# Changing a minibinder against a Pedobacter XRE-family domain

Target sequence: MLDIGVTLRRYRDKYSYTQQYAADVIGISRVAYRKWENNEVDFSLSQLGKIADLYEISIQDIIMQSGFKKAKVVSQKHKARQYF

Starting binder: SEIEEIEEELAFNQEVIARLENLMEGAREERERSTSEERRQYYQDLFDFFSEKKAEAEGEVAESEAALAQ

Modelled complex:
Amino acid sequence: MLDIGVTLRRYRDKYSYTQQYAADVIGISRVAYRKWENNEVDFSLSQLGKIADLYEISIQDIIMQSGFKKAKVVSQKHKARQYF
Amino acid sequence: SEIEEIEEELAFNQEVIARLENLMEGAREERERSTSEERRQYYQDLFDFFSEKKAEAEGEVAESEAALAQ
Repeated sequence: MLDIGVTLRRYRDKYSYTQQYAADVIGISRVAYRKWENNEVDFSLSQLGKIADLYEISIQDIIMQSGFKKAKVVSQKHKARQYF
Repeated sequence: SEIEEIEEELAFNQEVIARLENLMEGAREERERSTSEERRQYYQDLFDFFSEKKAEAEGEVAESEAALAQ
């Protein structure tokens, strides 16, 4: 599974945005944005475009940073490294 | 167990393939609806990118299937 939610949280933390601010810019509710960060959404191309615009990155960057492999055998809380 | 790990990786990559197929369909549809050459090329590049990543996941699936066959 593409874990785009971890990428979203990483970028939001980087810019010190609140979930409410990110949601407002994208044009969705804060509750909906939280679901995006929890990876509870099968992201459409349109949703990826909104994320790309918000964080000033490409859709390709989002995909590349979200990984395609399952988490490493190590059990810890390496969100961005659920893939390797 | 080793087999369970391989089966989990197989299921993961099959899910990745399905997600990428949906994104490829979306990119194809947006390209078809685009009137400017810049937008058409943009969506073509996205389609090609998703296709490349799908091929990588398909390679992982093939490796997992070969491992389970042994």

The target was the helix-turn-helix domain of an XRE-family DNA-binding transcriptional regulator from Pedobacter, and the binder was a helical protein of 70 residues. The site combined helical target residues, including Leu45, Leu48, Ile59, Gln60, Ile63 and Met64, with loop residues such as Met1, Asp42 and Phe68. The binder's first helix ran from target Met1 and Phe68 toward Leu45, while its second covered the target stretch from Ile59 to Met64.

Structures and outcomes alike were computed rather than measured, with each effect drawn from a comparison of modelled interfaces. All changes were made in the binder, and a mutant was carried forward only where stated.

1. When asparagine 13 was changed to serine, phenylalanine 49 to leucine and glutamate 60 to arginine, predicted binding fell sharply. On the second helix, Phe49 had rested against target Gln60, Ile63 and Met64, and the smaller leucine no longer reached Met64. The new Arg60 met target Met1 and Phe68, and the binder shifted. Losing the ring may have mattered, but the three changes could not be separated.

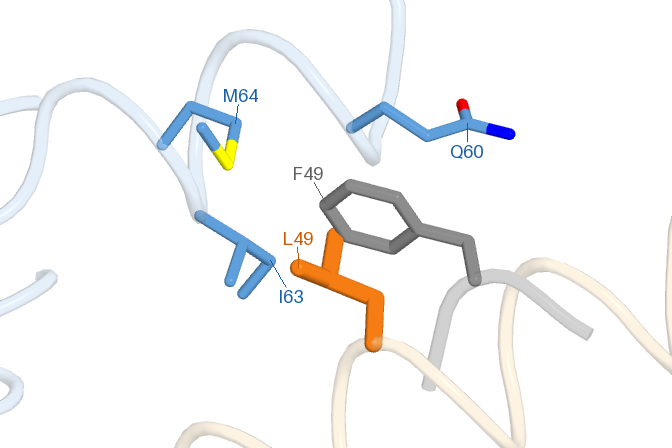
Phenylalanine 49 (gray, old) to leucine (orange, new), with target Gln60, Ile63 and Met64 in blue. Throughout, dashed lines are the polar contacts of just the one model drawn; the text goes by what most predictions agree on, which may be fewer bonds.

2. The verdict on tyrosine 42 to phenylalanine was that predicted binding held steady. This second-helix tyrosine had only grazed target Ile59, and phenylalanine made no lasting contact, so the hydroxyl group apparently contributed little.

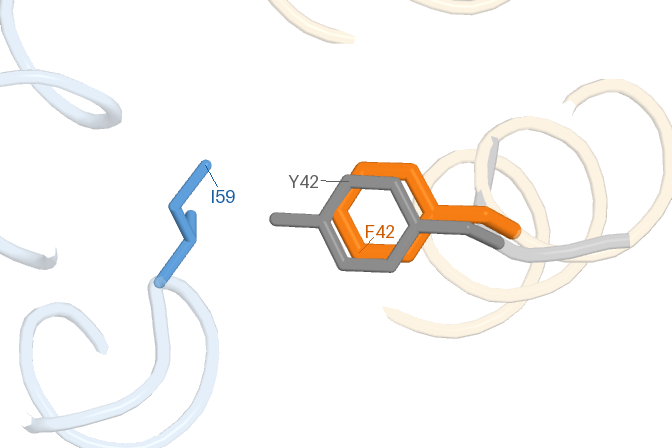
Tyrosine 42 to phenylalanine, with target Ile59.

3. As I read it, glutamate 9 to lysine, phenylalanine 12 to arginine and leucine 20 to proline were a large loss for predicted binding. Phe12 had lain against target Met1, Phe68 and Lys70, whereas neither Arg12 nor Lys9 found a stable partner. Pro20 met target Phe68 in a shifted complex, but proline lacks a backbone hydrogen-bond donor and may have distorted the first helix.

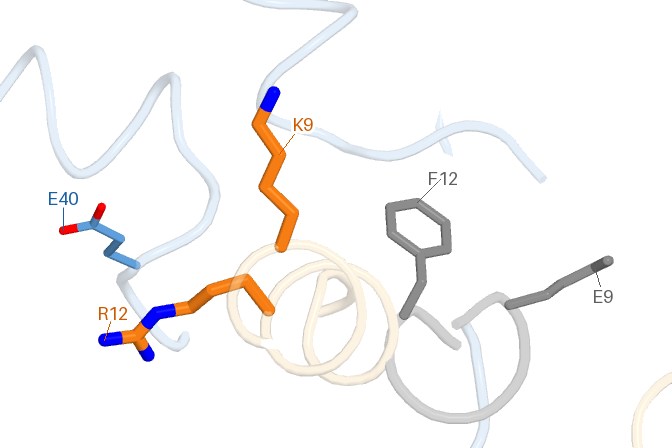
Phenylalanine 12 to arginine and glutamate 9 to lysine, with target Glu40 and the old binder overlaid on the new pose.

4. With leucine 46 changed to alanine, the modelled interaction was severely undermined. Leucine had fitted against target Ile59 and Gln60, while alanine only brushed Gln60. The binder moved, and its Phe12 and Val16 lost target Met1. Because this change came alone, it suggested that the branched side chain on the second helix helped seat the whole binder.

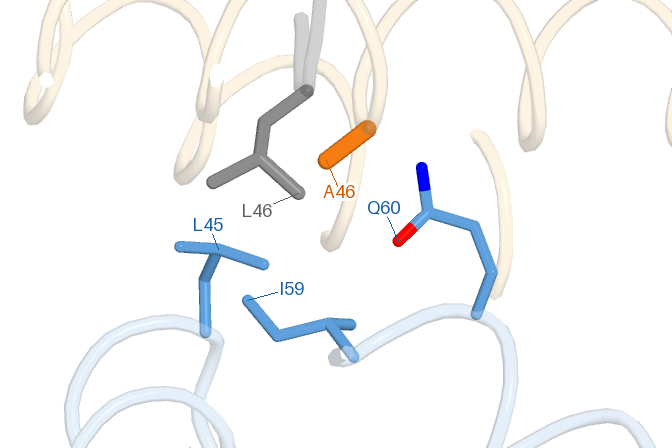
Leucine 46 to alanine, with target Leu45, Ile59 and Gln60.

5. Here valine 16 to threonine was examined. Predicted binding was enhanced, and this mutant became the running best. Valine had touched target Met1 and Phe68. Threonine instead settled against target Leu2 and hydrogen-bonded to its backbone, while binder Leu20 also reached Leu2. Threonine is about the size of valine but carries a hydroxyl, which probably suited the accessible backbone of this loop.

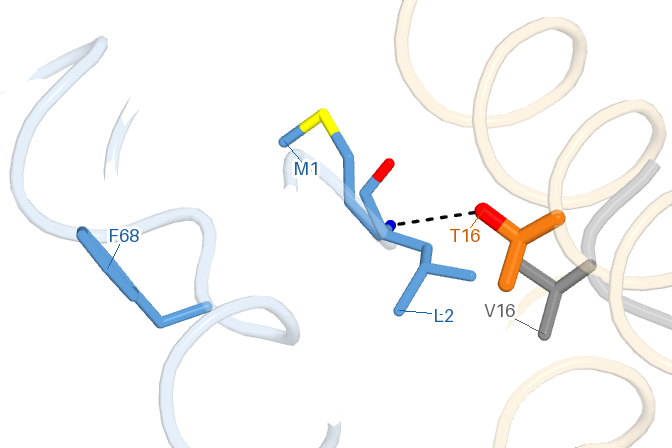
Valine 16 to threonine, with target Met1, Leu2 and Phe68.

6. The mutant combining leucine 20 to serine, phenylalanine 50 to methionine and lysine 53 to isoleucine showed a large loss of predicted affinity. Phe50 had spanned target Leu45, Ile59 and Ile63, of which methionine kept only Ile63. Ser20 scarcely reached target Leu2, and Ile53 gave up the lysine's contact with target Met64. Thinner hydrophobic coverage by both helices was a plausible cause.

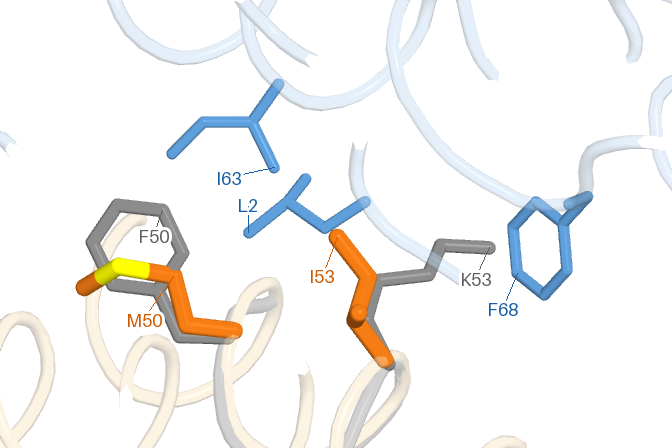
Phenylalanine 50 to methionine and lysine 53 to isoleucine, with target Leu2, Ile63 and Phe68 and the old binder overlaid.

7. When phenylalanine 12 was changed to histidine, arginine 19 to valine and phenylalanine 49 to valine, predicted binding dropped steeply. His12 traded packing against target Met1 for a hydrogen bond between their backbones, position 19 stayed loosely engaged, and binder Leu20 lost target Leu2. Val49 retained target Gln60, Ile63 and Met64, so the contacts did not fully explain so large a drop.

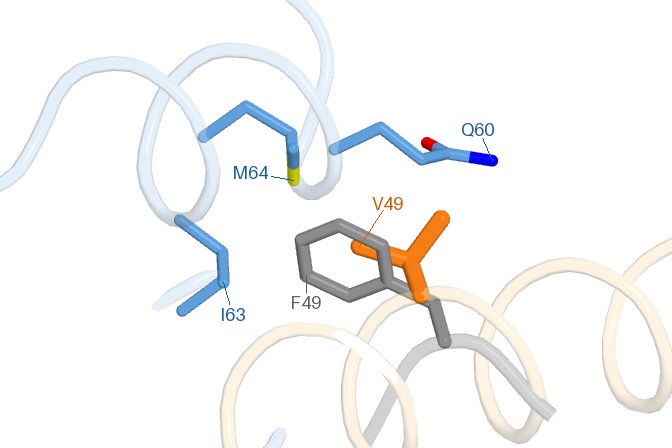
Phenylalanine 49 to valine, with target Gln60, Ile63 and Met64.

8. The verdict on alanine 27 to leucine was that predicted binding worsened. Leucine pressed against target Leu45, which alanine had only skimmed, but binder Phe50 lost that same residue. The added bulk on the first helix may have displaced a more useful contact from the second.

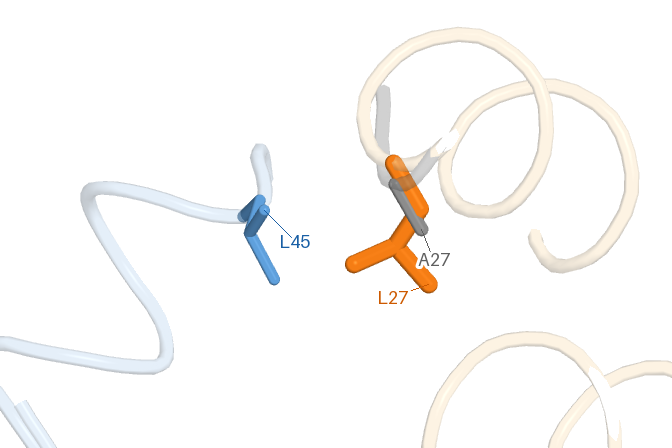
Alanine 27 to leucine, with target Leu45 and the old binder overlaid.

9. To my eye, phenylalanine 12 to valine, lysine 53 to methionine and glutamate 60 to aspartate made little difference to predicted binding. Val12 still met target Met1, and Met53 added target Phe68 while keeping Met64. However, the shorter Asp60 lost a salt bridge to target Lys69, and binder Thr16 no longer leaned on target Leu2. Gains and losses may have cancelled.

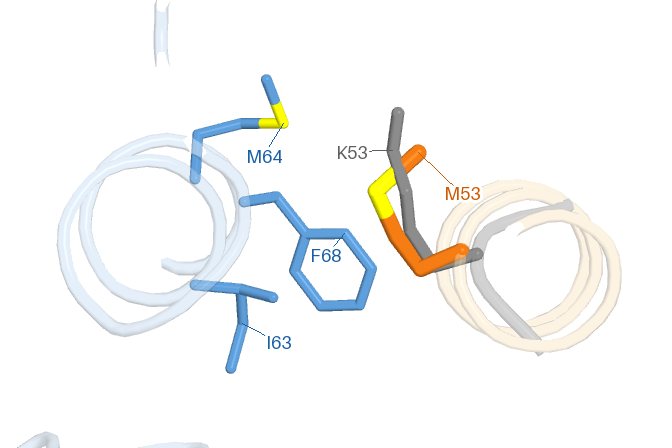
Lysine 53 to methionine, with target Ile63, Met64 and Phe68 and the old binder overlaid.

10. With phenylalanine 12 changed to tyrosine, asparagine 22 to histidine and tyrosine 42 to phenylalanine, the predicted strength of the interaction was essentially undisturbed. Tyr12 kept target Met1, reached Lys69 and hydrogen-bonded to the backbone of Gly67. His22 lost the asparagine's hydrogen bond to target Asp42, perhaps offsetting that gain, and Phe42 again had no steady partner.

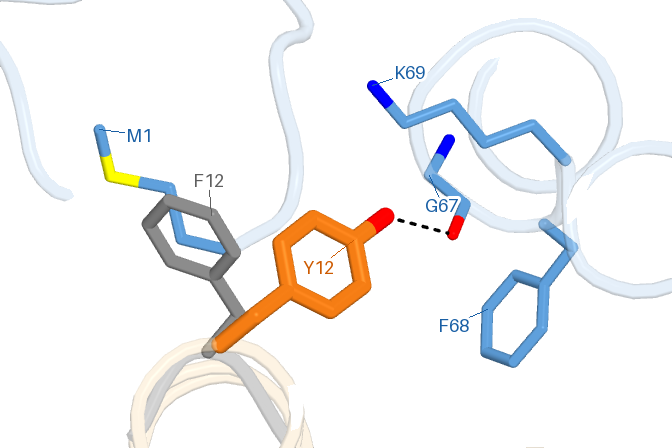
Phenylalanine 12 to tyrosine, with target Met1, Gly67, Phe68 and Lys69 and the old binder overlaid.

11. Here glutamate 9 to phenylalanine, arginine 19 to phenylalanine and lysine 53 to glutamine were examined. Predicted binding was enhanced, and all three joined Thr16 in the running best. Arg19 had made only glancing contacts, but in the shifted complex Phe19 nestled against target Leu2, Ile4 and Phe43, a nonpolar cluster likely to prefer a ring to a charge. Phe9 exchanged a salt bridge with target Lys69 for contacts with Ala71, Val74 and Ser75, while Gln53 eased away from target Met64. No single change could be credited.

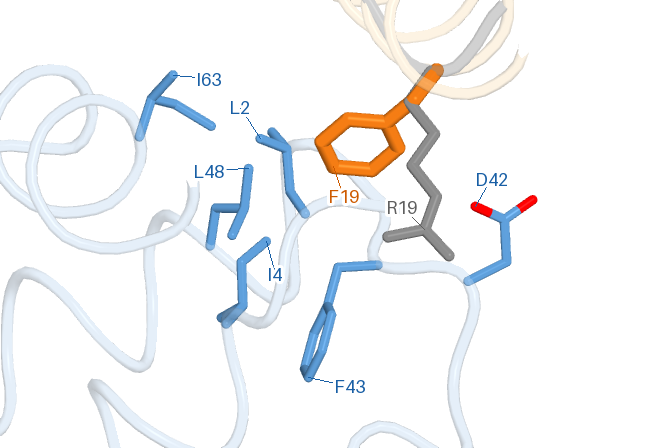
Arginine 19 to phenylalanine, with target residues including Leu2, Ile4 and Phe43 and the old binder overlaid.

12. The isoleucine 6 to tyrosine mutant roughly matched the running best in predicted affinity. Tyrosine lay against target His78, which isoleucine had hardly reached. This extra contact outside the main site seemed to add little.

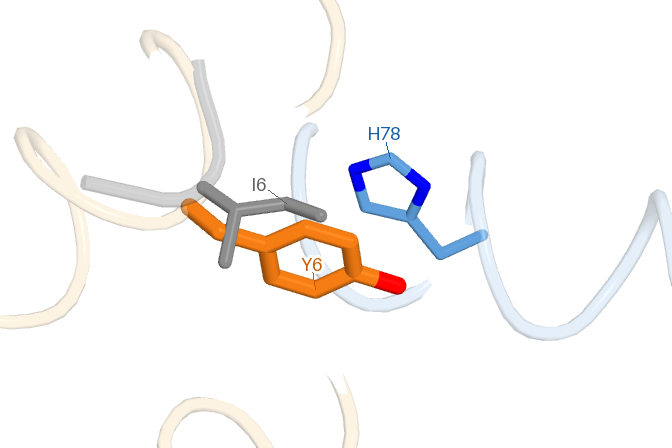
Isoleucine 6 to tyrosine, with target His78.

13. When glutamate 30 was changed to phenylalanine, leucine 46 to serine and phenylalanine 49 to lysine, predicted binding fell sharply. Phe30 gained a hold on target Leu45 and Ser46, but binder Ser46 lost target Ile59 and Gln60, and Lys49 lost target Ile63 and Met64. Polar side chains probably suited this hydrophobic patch poorly, and the result echoed the earlier cost of shortening Leu46.

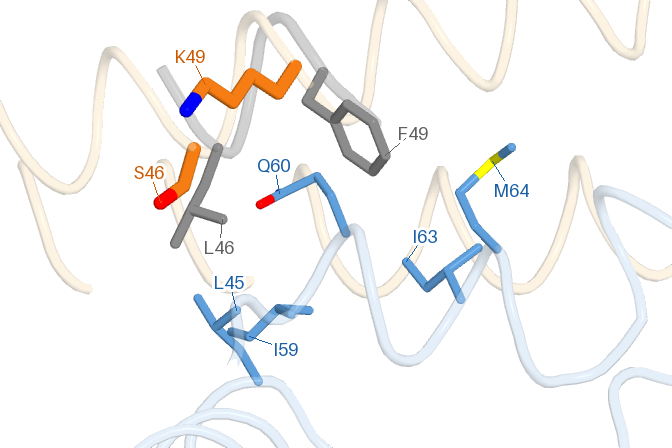
Phenylalanine 49 to lysine and leucine 46 to serine, with target Leu45, Ile59, Gln60, Ile63 and Met64.

14. The verdict on alanine 11 to arginine, glycine 26 to alanine and glutamate 30 to phenylalanine was that predicted binding improved, and all three entered the running best. Ala26 and Phe30 closed against target Leu45, which their predecessors had only grazed, although binder Tyr43 lost it. Arg11 made no lasting target contact. Better coverage of Leu45 may have helped, as may alanine's greater preference for helices than glycine's.

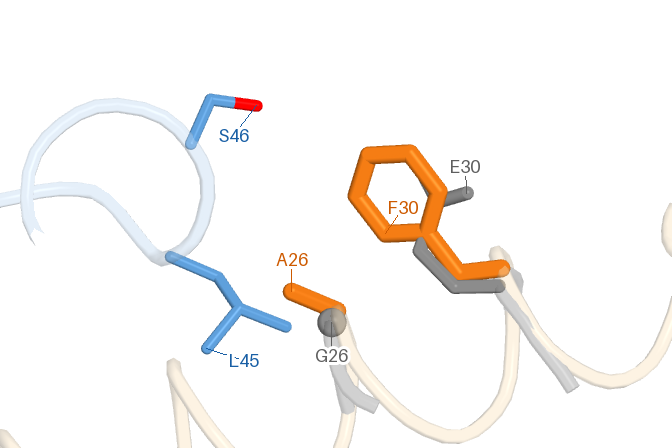
Glutamate 30 to phenylalanine and glycine 26 to alanine, with target Leu45 and Ser46.

15. As I read it, phenylalanine 9 to leucine, glutamate 15 to methionine and aspartate 45 to tyrosine were a loss for predicted binding. Leu9 kept the contact with target Phe68 that Phe9 had by then acquired, and Tyr45 drew closer to target Gln60. Met15 still touched target Met1 but lost the glutamate's hydrogen bond to its backbone, and binder Phe12 lost target Gly67. The contacts did not single out a cause.

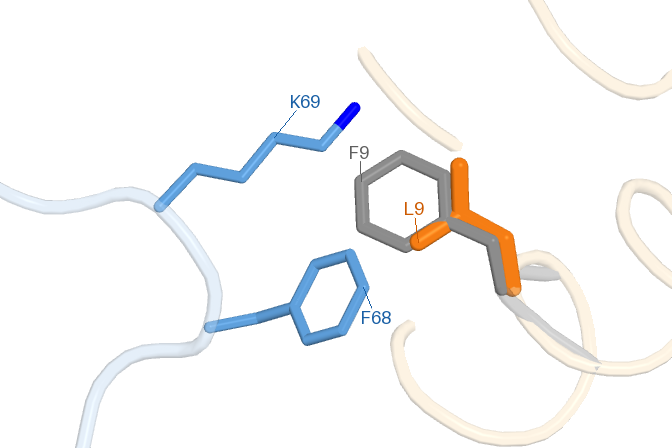
Phenylalanine 9 to leucine, with target Phe68 and Lys69 and the old binder overlaid.

16. With glutamate 15 changed to glycine, arginine 39 to lysine and glutamine 53 to arginine, the modelled interaction remained about as strong. Gly15 lost the hydrogen bond to target Met1, Arg53 made firmer contact with target Met64, and position 39 stayed out of the interface. As the binder shifted, its Phe12 and Thr16 hydrogen-bonded to the backbones of target Met1 and Leu2, respectively, possibly compensating for the missing glutamate.

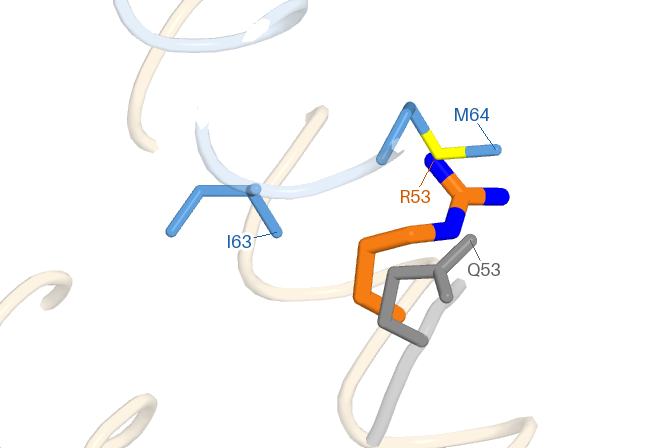
Glutamine 53 to arginine, with target Ile63 and Met64.

The best design overall was mutant 14, which was predicted to bind far better than the start. It carried Phe9, Arg11, Thr16, Phe19, Ala26, Phe30 and Gln53.

Final binder: SEIEEIEEFLRFNQETIAFLENLMEAAREFRERSTSEERRQYYQDLFDFFSEQKAEAEGEVAESEAALAQ

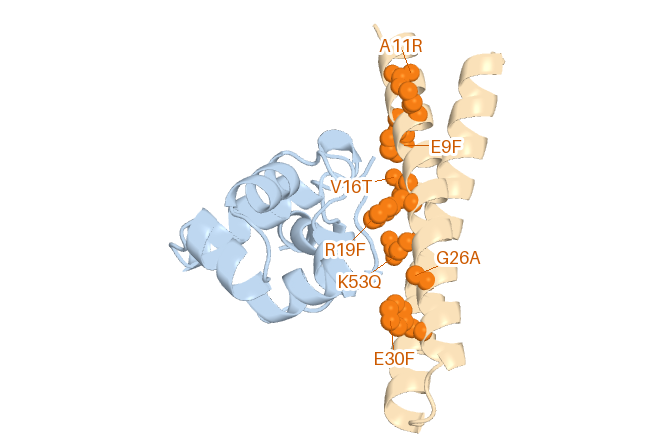
The final complex, with the target pale blue, the binder pale orange and side chains that differ from the start as orange spheres.

On the binder's second helix, the predictions favored large hydrophobic side chains: Leu46 against target Ile59, Phe49 against target Gln60, Ile63 and Met64, and Phe50 against target Leu45 and Ile59. Every mutant that replaced one of these fared far worse, though only Leu46 was tested alone.

On the first helix, they favored a small hydroxyl-bearing residue, Thr16, beside target Leu2, although its hydrogen bond did not appear in every model. Favored as parts of combinations were aromatic Phe19 against target Leu2, Ile4 and Phe43, Phe9 against target Phe68, and Ala26 and Phe30 joining binder Leu23 around target Leu45. Binder Phe12 and Glu15 held target Met1, but these positions, like binder position 53, tolerated some substitutions.

The predictions argued against small or polar residues in the second helix's hydrophobic patch, extra bulk at binder position 27 and, less certainly, proline within the first helix.